Mutations in a minibinder against single-stranded DNA-binding protein

The target was single-stranded DNA-binding protein, modelled with this sequence: MRTGFYIVGVLKGYKASTFTNRDTGEVKDKHNIGIQLQDPDGYGGYNTTTQEIKVDERCINEGFKRTIQQHKDKLVMILVYPREWAMDGGRKGITYNFDENSMIQPIDENK

The starting design was a minibinder of 71 residues: MERLTVRELIEAIRRAFPAGREVREREAPNGLRIEFISPDGVVVLQYSADISDEALRQLLEFVLEDVRRRA

Predicted structure:
Amino acid sequence: MRTGFYIVGVLKGYKASTFTNRDTGEVKDKHNIGIQLQDPDGYGGYNTTTQEIKVDERCINEGFKRTIQQHKDKLVMILVYPREWAMDGGRKGITYNFDENSMIQPIDENK
Amino acid sequence: MERLTVRELIEAIRRAFPAGREVREREAPNGLRIEFISPDGVVVLQYSADISDEALRQLLEFVLEDVRRRA
Repeated sequence: MRTGFYIVGVLKGYKASTFTNRDTGEVKDKHNIGIQLQDPDGYGGYNTTTQEIKVDERCINEGFKRTIQQHKDKLVMILVYPREWAMDGGRKGITYNFDENSMIQPIDENK
Repeated sequence: MERLTVRELIEAIRRAFPAGREVREREAPNGLRIEFISPDGVVVLQYSADISDEALRQLLEFVLEDVRRRA
């Protein structure tokens, strides 16, 4: 049985950045895709959120970057792999991961 | 011959998904969510709340095809 998590929204682009591990001083690369979702506000309207999806470094190549540029600002479906995390004090969340088994598929609303 | 509606597609996925054919529709932190839940796994669709019915249909058609391919 395959488990699958599909996020559908407007592709905003690819972002590469760095961060420093405060405990070791090590500088790490961080690769993300942004996908824009409208979130119900409870009053019949919407709030806009850009969800980040963490991209495995092994997926980064010219083909991947070209795919992102080709579909920027268009509605897409992205297969991702969520990983839950929790911290002391009750803070928790979900990191959405894009890896070698993930995919991006455009959605054509004009049909 | 008419294309399946969103509701018809959800039901088709539910029937094609092996064992434990629970479907939940709910609000999520970012958008709306449909979950197809079984003892063997979960398929989750999380989508922008403002997508058109046509976009949602295409998403559901993709999922239905994927589930059937593995049957």

The site centred on an exposed strand of the target. The binder laid its third strand alongside it, with V42, V44, Q46 and the loop residue S48 making backbone hydrogen bonds to target G4, Y6 and V8. The binder's second helix covered a largely hydrophobic patch formed by target Y6, V8, M77 and I107, while its loops reached target L37 through P40, Y46, T49 and Q51.

All structures and outcomes here were computed, and no affinity was measured. Each round added mutations to the baseline, the best design up to that point, and was judged against it.

Round one tried G31S+V44R, which was predicted to destabilize the complex greatly. Binder G31 had made a backbone hydrogen bond to target D39, and V44 had paired with the target strand while resting against its F5. The variant could not be placed reliably, so its contacts were unknown. A long, charged arginine may have suited that aromatic neighbour poorly, or the loop may have needed glycine's flexibility.

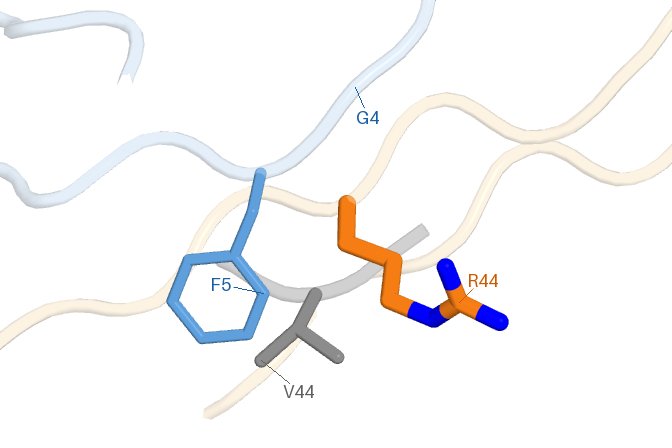
V44R near target G4 and F5, with the old side chain gray, the new one orange and target residues blue. Throughout, dashed lines are the polar contacts of just the one model drawn; the text follows the consensus of the predictions, so the two can differ.

Round two tested Q46A+D66E, and predicted affinity was far lower. Binder Q46 had lain against target F5, and D66, on the second helix, had hydrogen-bonded to target Y6. Again no dependable structure emerged. Alanine would cover less of the phenylalanine and is a poorer strand former, but this pair alone could not assign the blame.

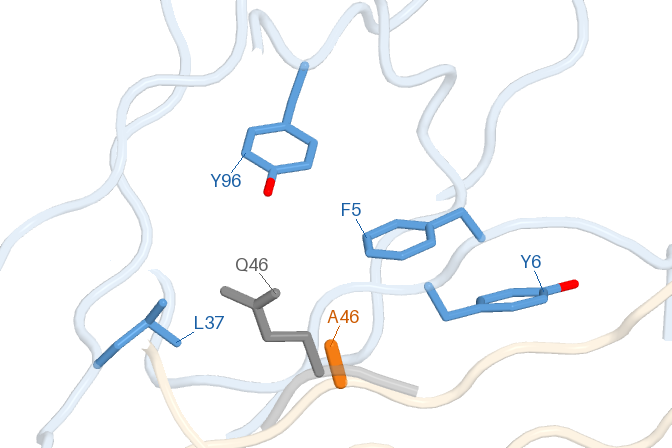
Q46A with target F5, Y6, L37 and Y96.

In round three, N30R+D40E was predicted to strengthen binding and became the baseline. The binder's loop residue N30 had touched target L37 and T49 and hydrogen-bonded to Q51. Arginine gave up L37, kept the other interactions and also lay against Q51, plausibly because its long side chain could stretch along this polar surface. Binder position 40 had no lasting contact in either form, although the two mutations were not tested separately.

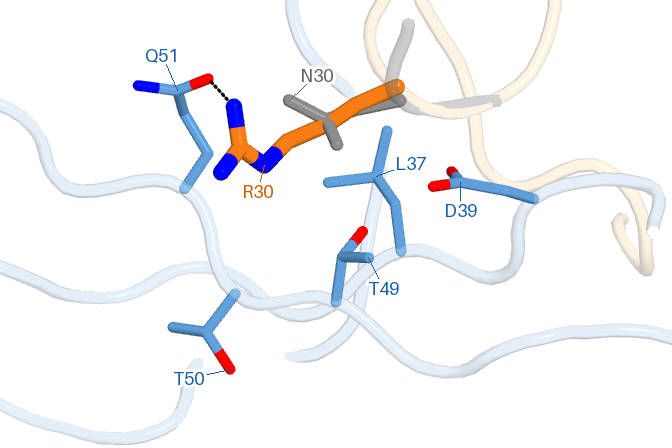
N30R among target L37, D39, T49, T50 and Q51.

Round four brought A55Y+R57K, both on the second helix, and was predicted to weaken binding severely. Binder A55 had sat against target E109, whereas the tyrosine met target L75. Position 57 stayed out of the interface. The whole binder shifted, losing backbone hydrogen bonds to target Q38 and D39 and the contact between its D50 and target Y46. The ring was probably too large to fit without displacing the binder.

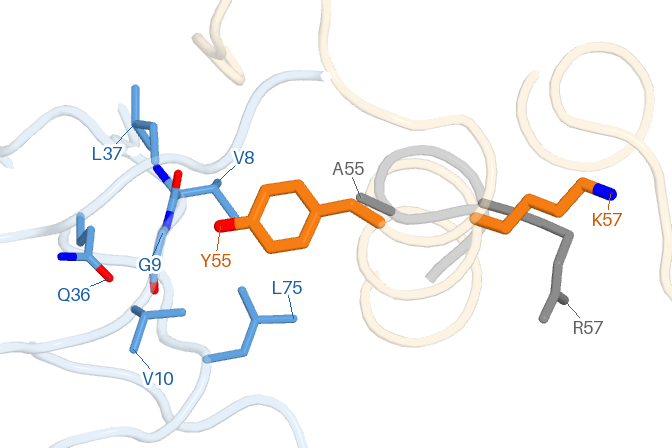
A55Y+R57K near target V8, G9, V10, Q36, L37 and L75, with the old binder overlaid on the new pose.

With E40D+L59A in round five, predicted affinity was higher, and both mutations were carried forward. The restored aspartate just grazed target R2. On the second helix, L59 had pressed against target V8 and M77, while alanine only brushed those residues and I107. Binder I51 regained a contact with target L75 that had disappeared in round three. Perhaps the leucine had crowded the patch, and a smaller residue let the helix settle.

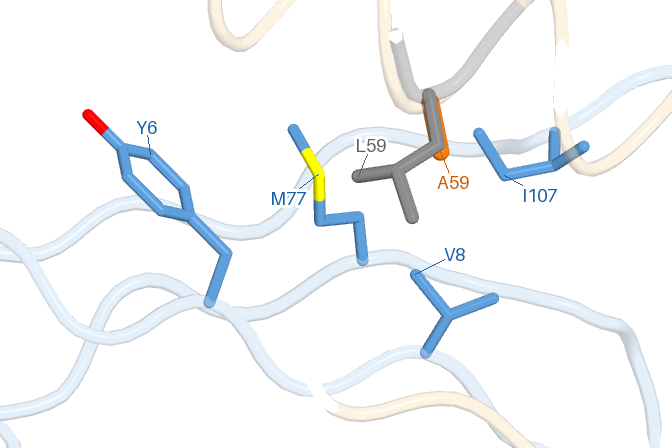
L59A facing target Y6, V8, M77 and I107.

Round six, D40W+A49V, was predicted to destabilize the complex. The tryptophan made only glancing contact with target M1 and R2. In the loop after the third strand, valine kept alanine's contacts with target P40 and Y46 and added packing against Q38 and D39. However, neighbouring binder S48 lost its backbone hydrogen bond to target V8, and binder L32 left target P40. The extra bulk may have come at the expense of strand pairing.

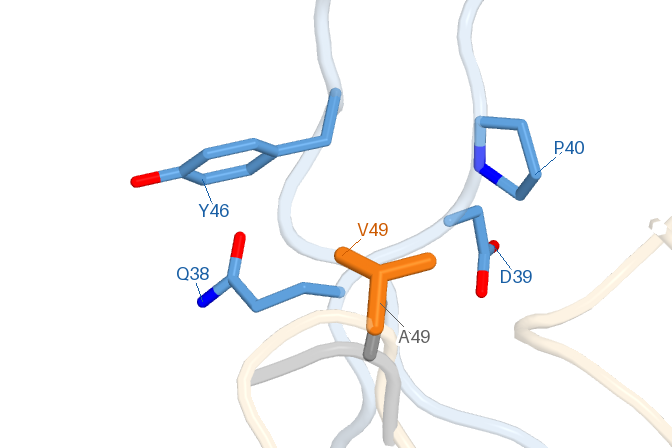
A49V beside target Q38, D39, P40 and Y46.

Round seven introduced V43L+I51M, which left predicted affinity about the same, so the baseline stayed. On the third strand, V43 had touched target T3 and Y6, and leucine retained only Y6. Methionine reached target V8 and L75 just as isoleucine had. Both positions seemed to accept another hydrophobic side chain of similar size.

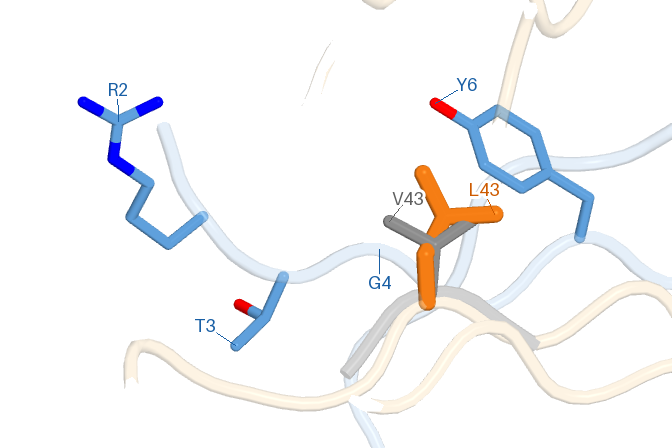
V43L with target R2, T3, G4 and Y6.

In round eight, A55V+D66E made no appreciable difference to predicted binding and was not kept. Valine sat more firmly against target L75, I107 and E109, which alanine only skimmed in this baseline, while glutamate lost the hydrogen bond to target Y6. A gain and a loss may have cancelled. Still, the tolerance of D66E here pointed toward Q46A as the likelier problem in round two.

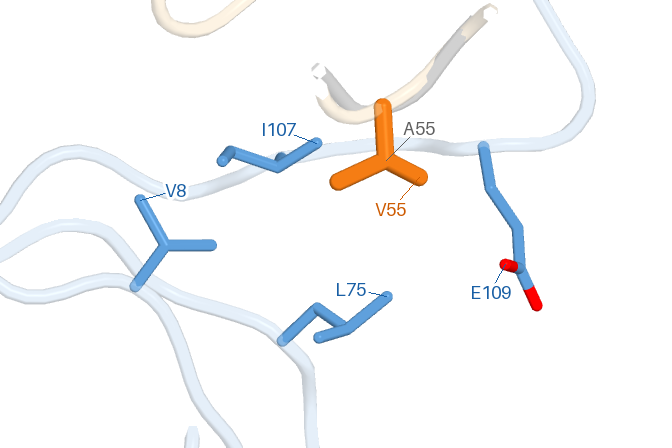
A55V near target V8, L75, I107 and E109.

Round nine tried R3Q+V63L, and predicted stability was essentially unchanged, as was the baseline. Binder position 3 made no regular contact with either residue in place. On the second helix, leucine leaned on target Y6 as valine had, apparently supplying equivalent hydrophobic cover for the ring.

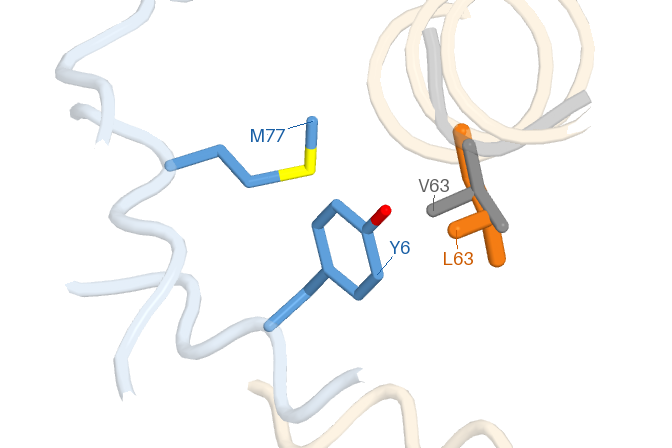
V63L beside target Y6 and M77.

Round ten combined D50F+V63F and was predicted to weaken binding drastically. The binder's loop residue D50 had rested against target Q38 and Y46, and V63 against target Y6. No trustworthy arrangement was found for the variant. Either phenylalanine could have crowded the interface, so the tolerance for leucine at position 63 could not be assumed to extend to a ring.

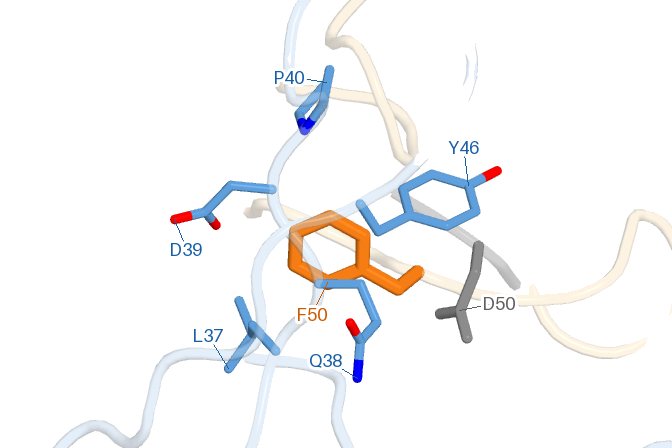
D50F near target L37, Q38, D39, P40 and Y46, with the variant overlaid on the earlier design's pose.

For L32Y+R70P in round eleven, predicted affinity stayed level, and the pair was set aside. On the second strand, tyrosine preserved leucine's contact with target P40. Binder R70 had hydrogen-bonded to target Y6 and the backbone of T3, whereas proline merely brushed target R2. Those bonds may have contributed little, and proline probably did limited harm so near the end of the helix.

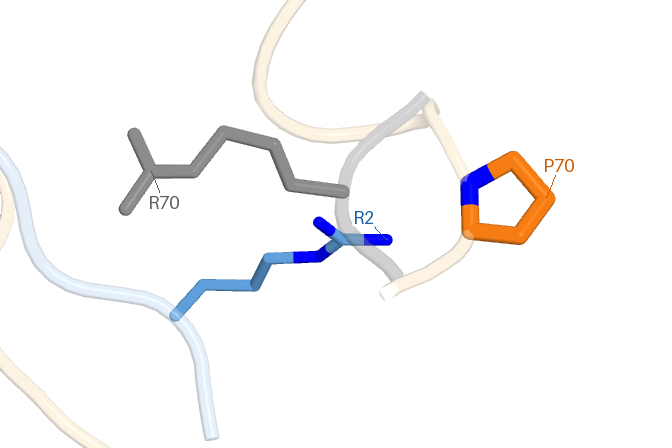
R70P near target R2, with the old binder overlaid on the new pose.

Round twelve, D40A+D66T, was predicted neither to strengthen nor to weaken binding, and the baseline held. Alanine lost a faint contact with target R2, and threonine lost the hydrogen bond to target Y6, while binder S52 gained a backbone hydrogen bond to target E109. As in round eight, the bond from binder D66 looked dispensable.

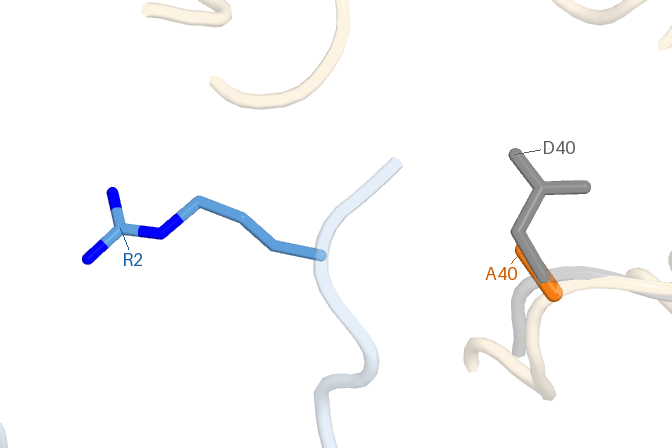
D40A with target R2.

Round thirteen tested F17L+Q46K, with much the same predicted affinity, and neither mutation was retained. Leucine dropped the loop's contact with target R2. Lysine kept the strand pairing and the contact with target F5, reached target L37 and hydrogen-bonded to Q51. Meanwhile binder R30 let go of target T49 and Q51, so one long, positive side chain appeared to substitute for another.

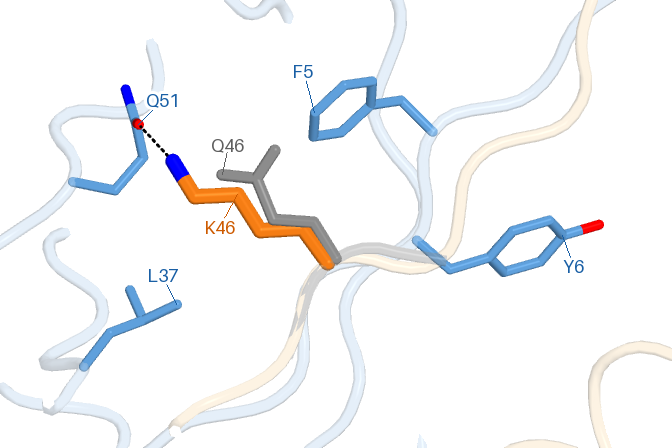
Q46K among target F5, Y6, L37 and Q51.

In round fourteen, R21A+P29N was predicted to stabilize the complex and became the baseline. Both mutations lay in loops. Position 21 had no persistent target contact, and position 29 only grazed target D39, before and after. Binder P18 gained a contact with target R2, but the mutated residues' own contacts did not explain the result.

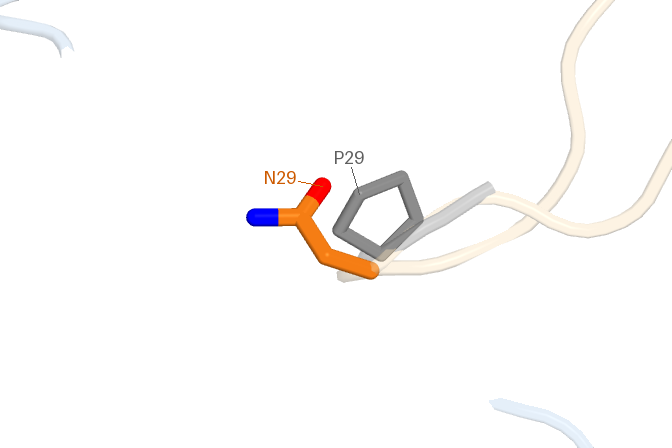
P29N, with no target residue close enough to be drawn.

Round fifteen applied V42L+S48A, and predicted affinity was lower. Leucine kept valine's backbone pairing with target R2 and G4. Alanine retained the backbone bond to target V8 and touched target L37 and Q38, but could not replace serine's hydrogen bond to the Q38 backbone. The missing hydroxyl was a plausible cause, though leucine also favors strands less than valine does, and binder R30 lost contact with target T50.

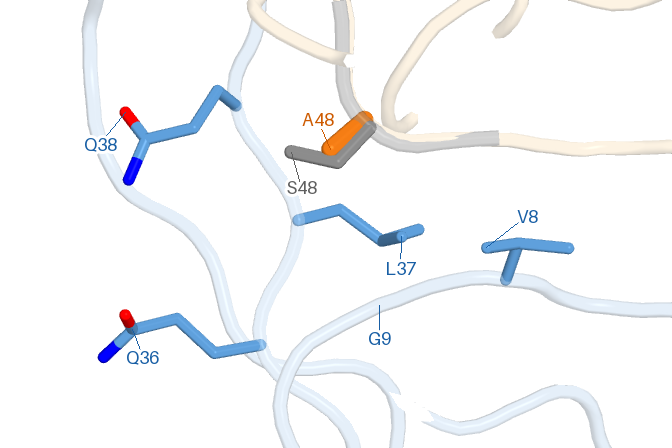
S48A with target V8, G9, Q36, L37 and Q38.

Round sixteen brought V44T+R70A, which had little effect on predicted stability and was not adopted. Threonine, branched and sized like valine, maintained the pairing with target G4 and Y6 and the contact with F5. Shape therefore seemed to matter more there than strict hydrophobicity. Alanine gave up the hydrogen bonds to target T3 and Y6, echoing round eleven.

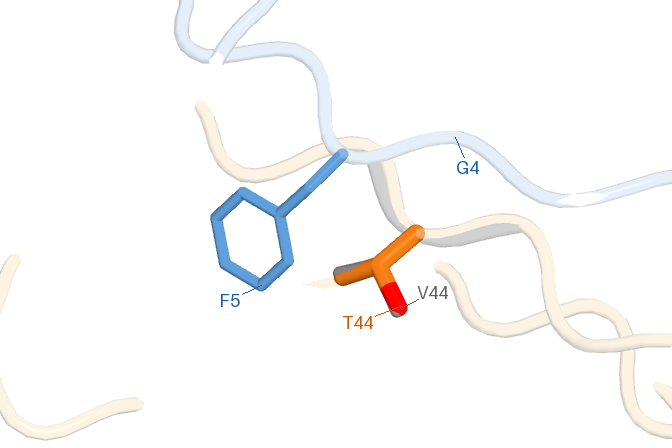
V44T beside target G4 and F5.

The best design was the baseline from round fourteen, carrying R21A+P29N+N30R+L59A, with a predicted affinity far higher than that of the start. Its sequence was: MERLTVRELIEAIRRAFPAGAEVREREANRGLRIEFISPDGVVVLQYSADISDEALRQALEFVLEDVRRRA

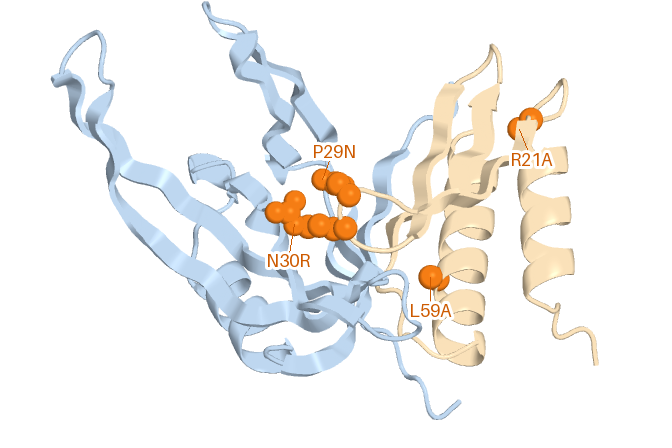
The whole final complex, with the target pale blue, the binder pale orange and side chains that differ from the start as orange spheres.

Taken together, the predictions favored a binder that extended the target's sheet, with positions 42, 44, 46 and 48 pairing along target R2 through V8. They favored a compact, branched valine or threonine at binder 44 and a longer glutamine or lysine at 46, both against target F5. In the binder's loops, they favored serine at 48 and alanine at 49 to meet the backbone of target Q38, and the best design kept glycine at 31 and a long polar arginine at 30, reaching target T49 through Q51.

Over the patch around target Y6, V8, L75 and M77, the predictions favored moderately sized hydrophobic residues at binder 51 and 63 and small ones at 55 and 59, alongside F62, which was never varied. The hydrogen bonds from binder 66 and 70 appeared optional. The changes to avoid, each seen only alongside a second mutation, were aromatic rings at 50, 55 or 63, arginine at 44, extra bulk at 31 or 49, and alanine at 46 or 48. Added packing did not raise predicted affinity when it came with the loss of backbone hydrogen bonds.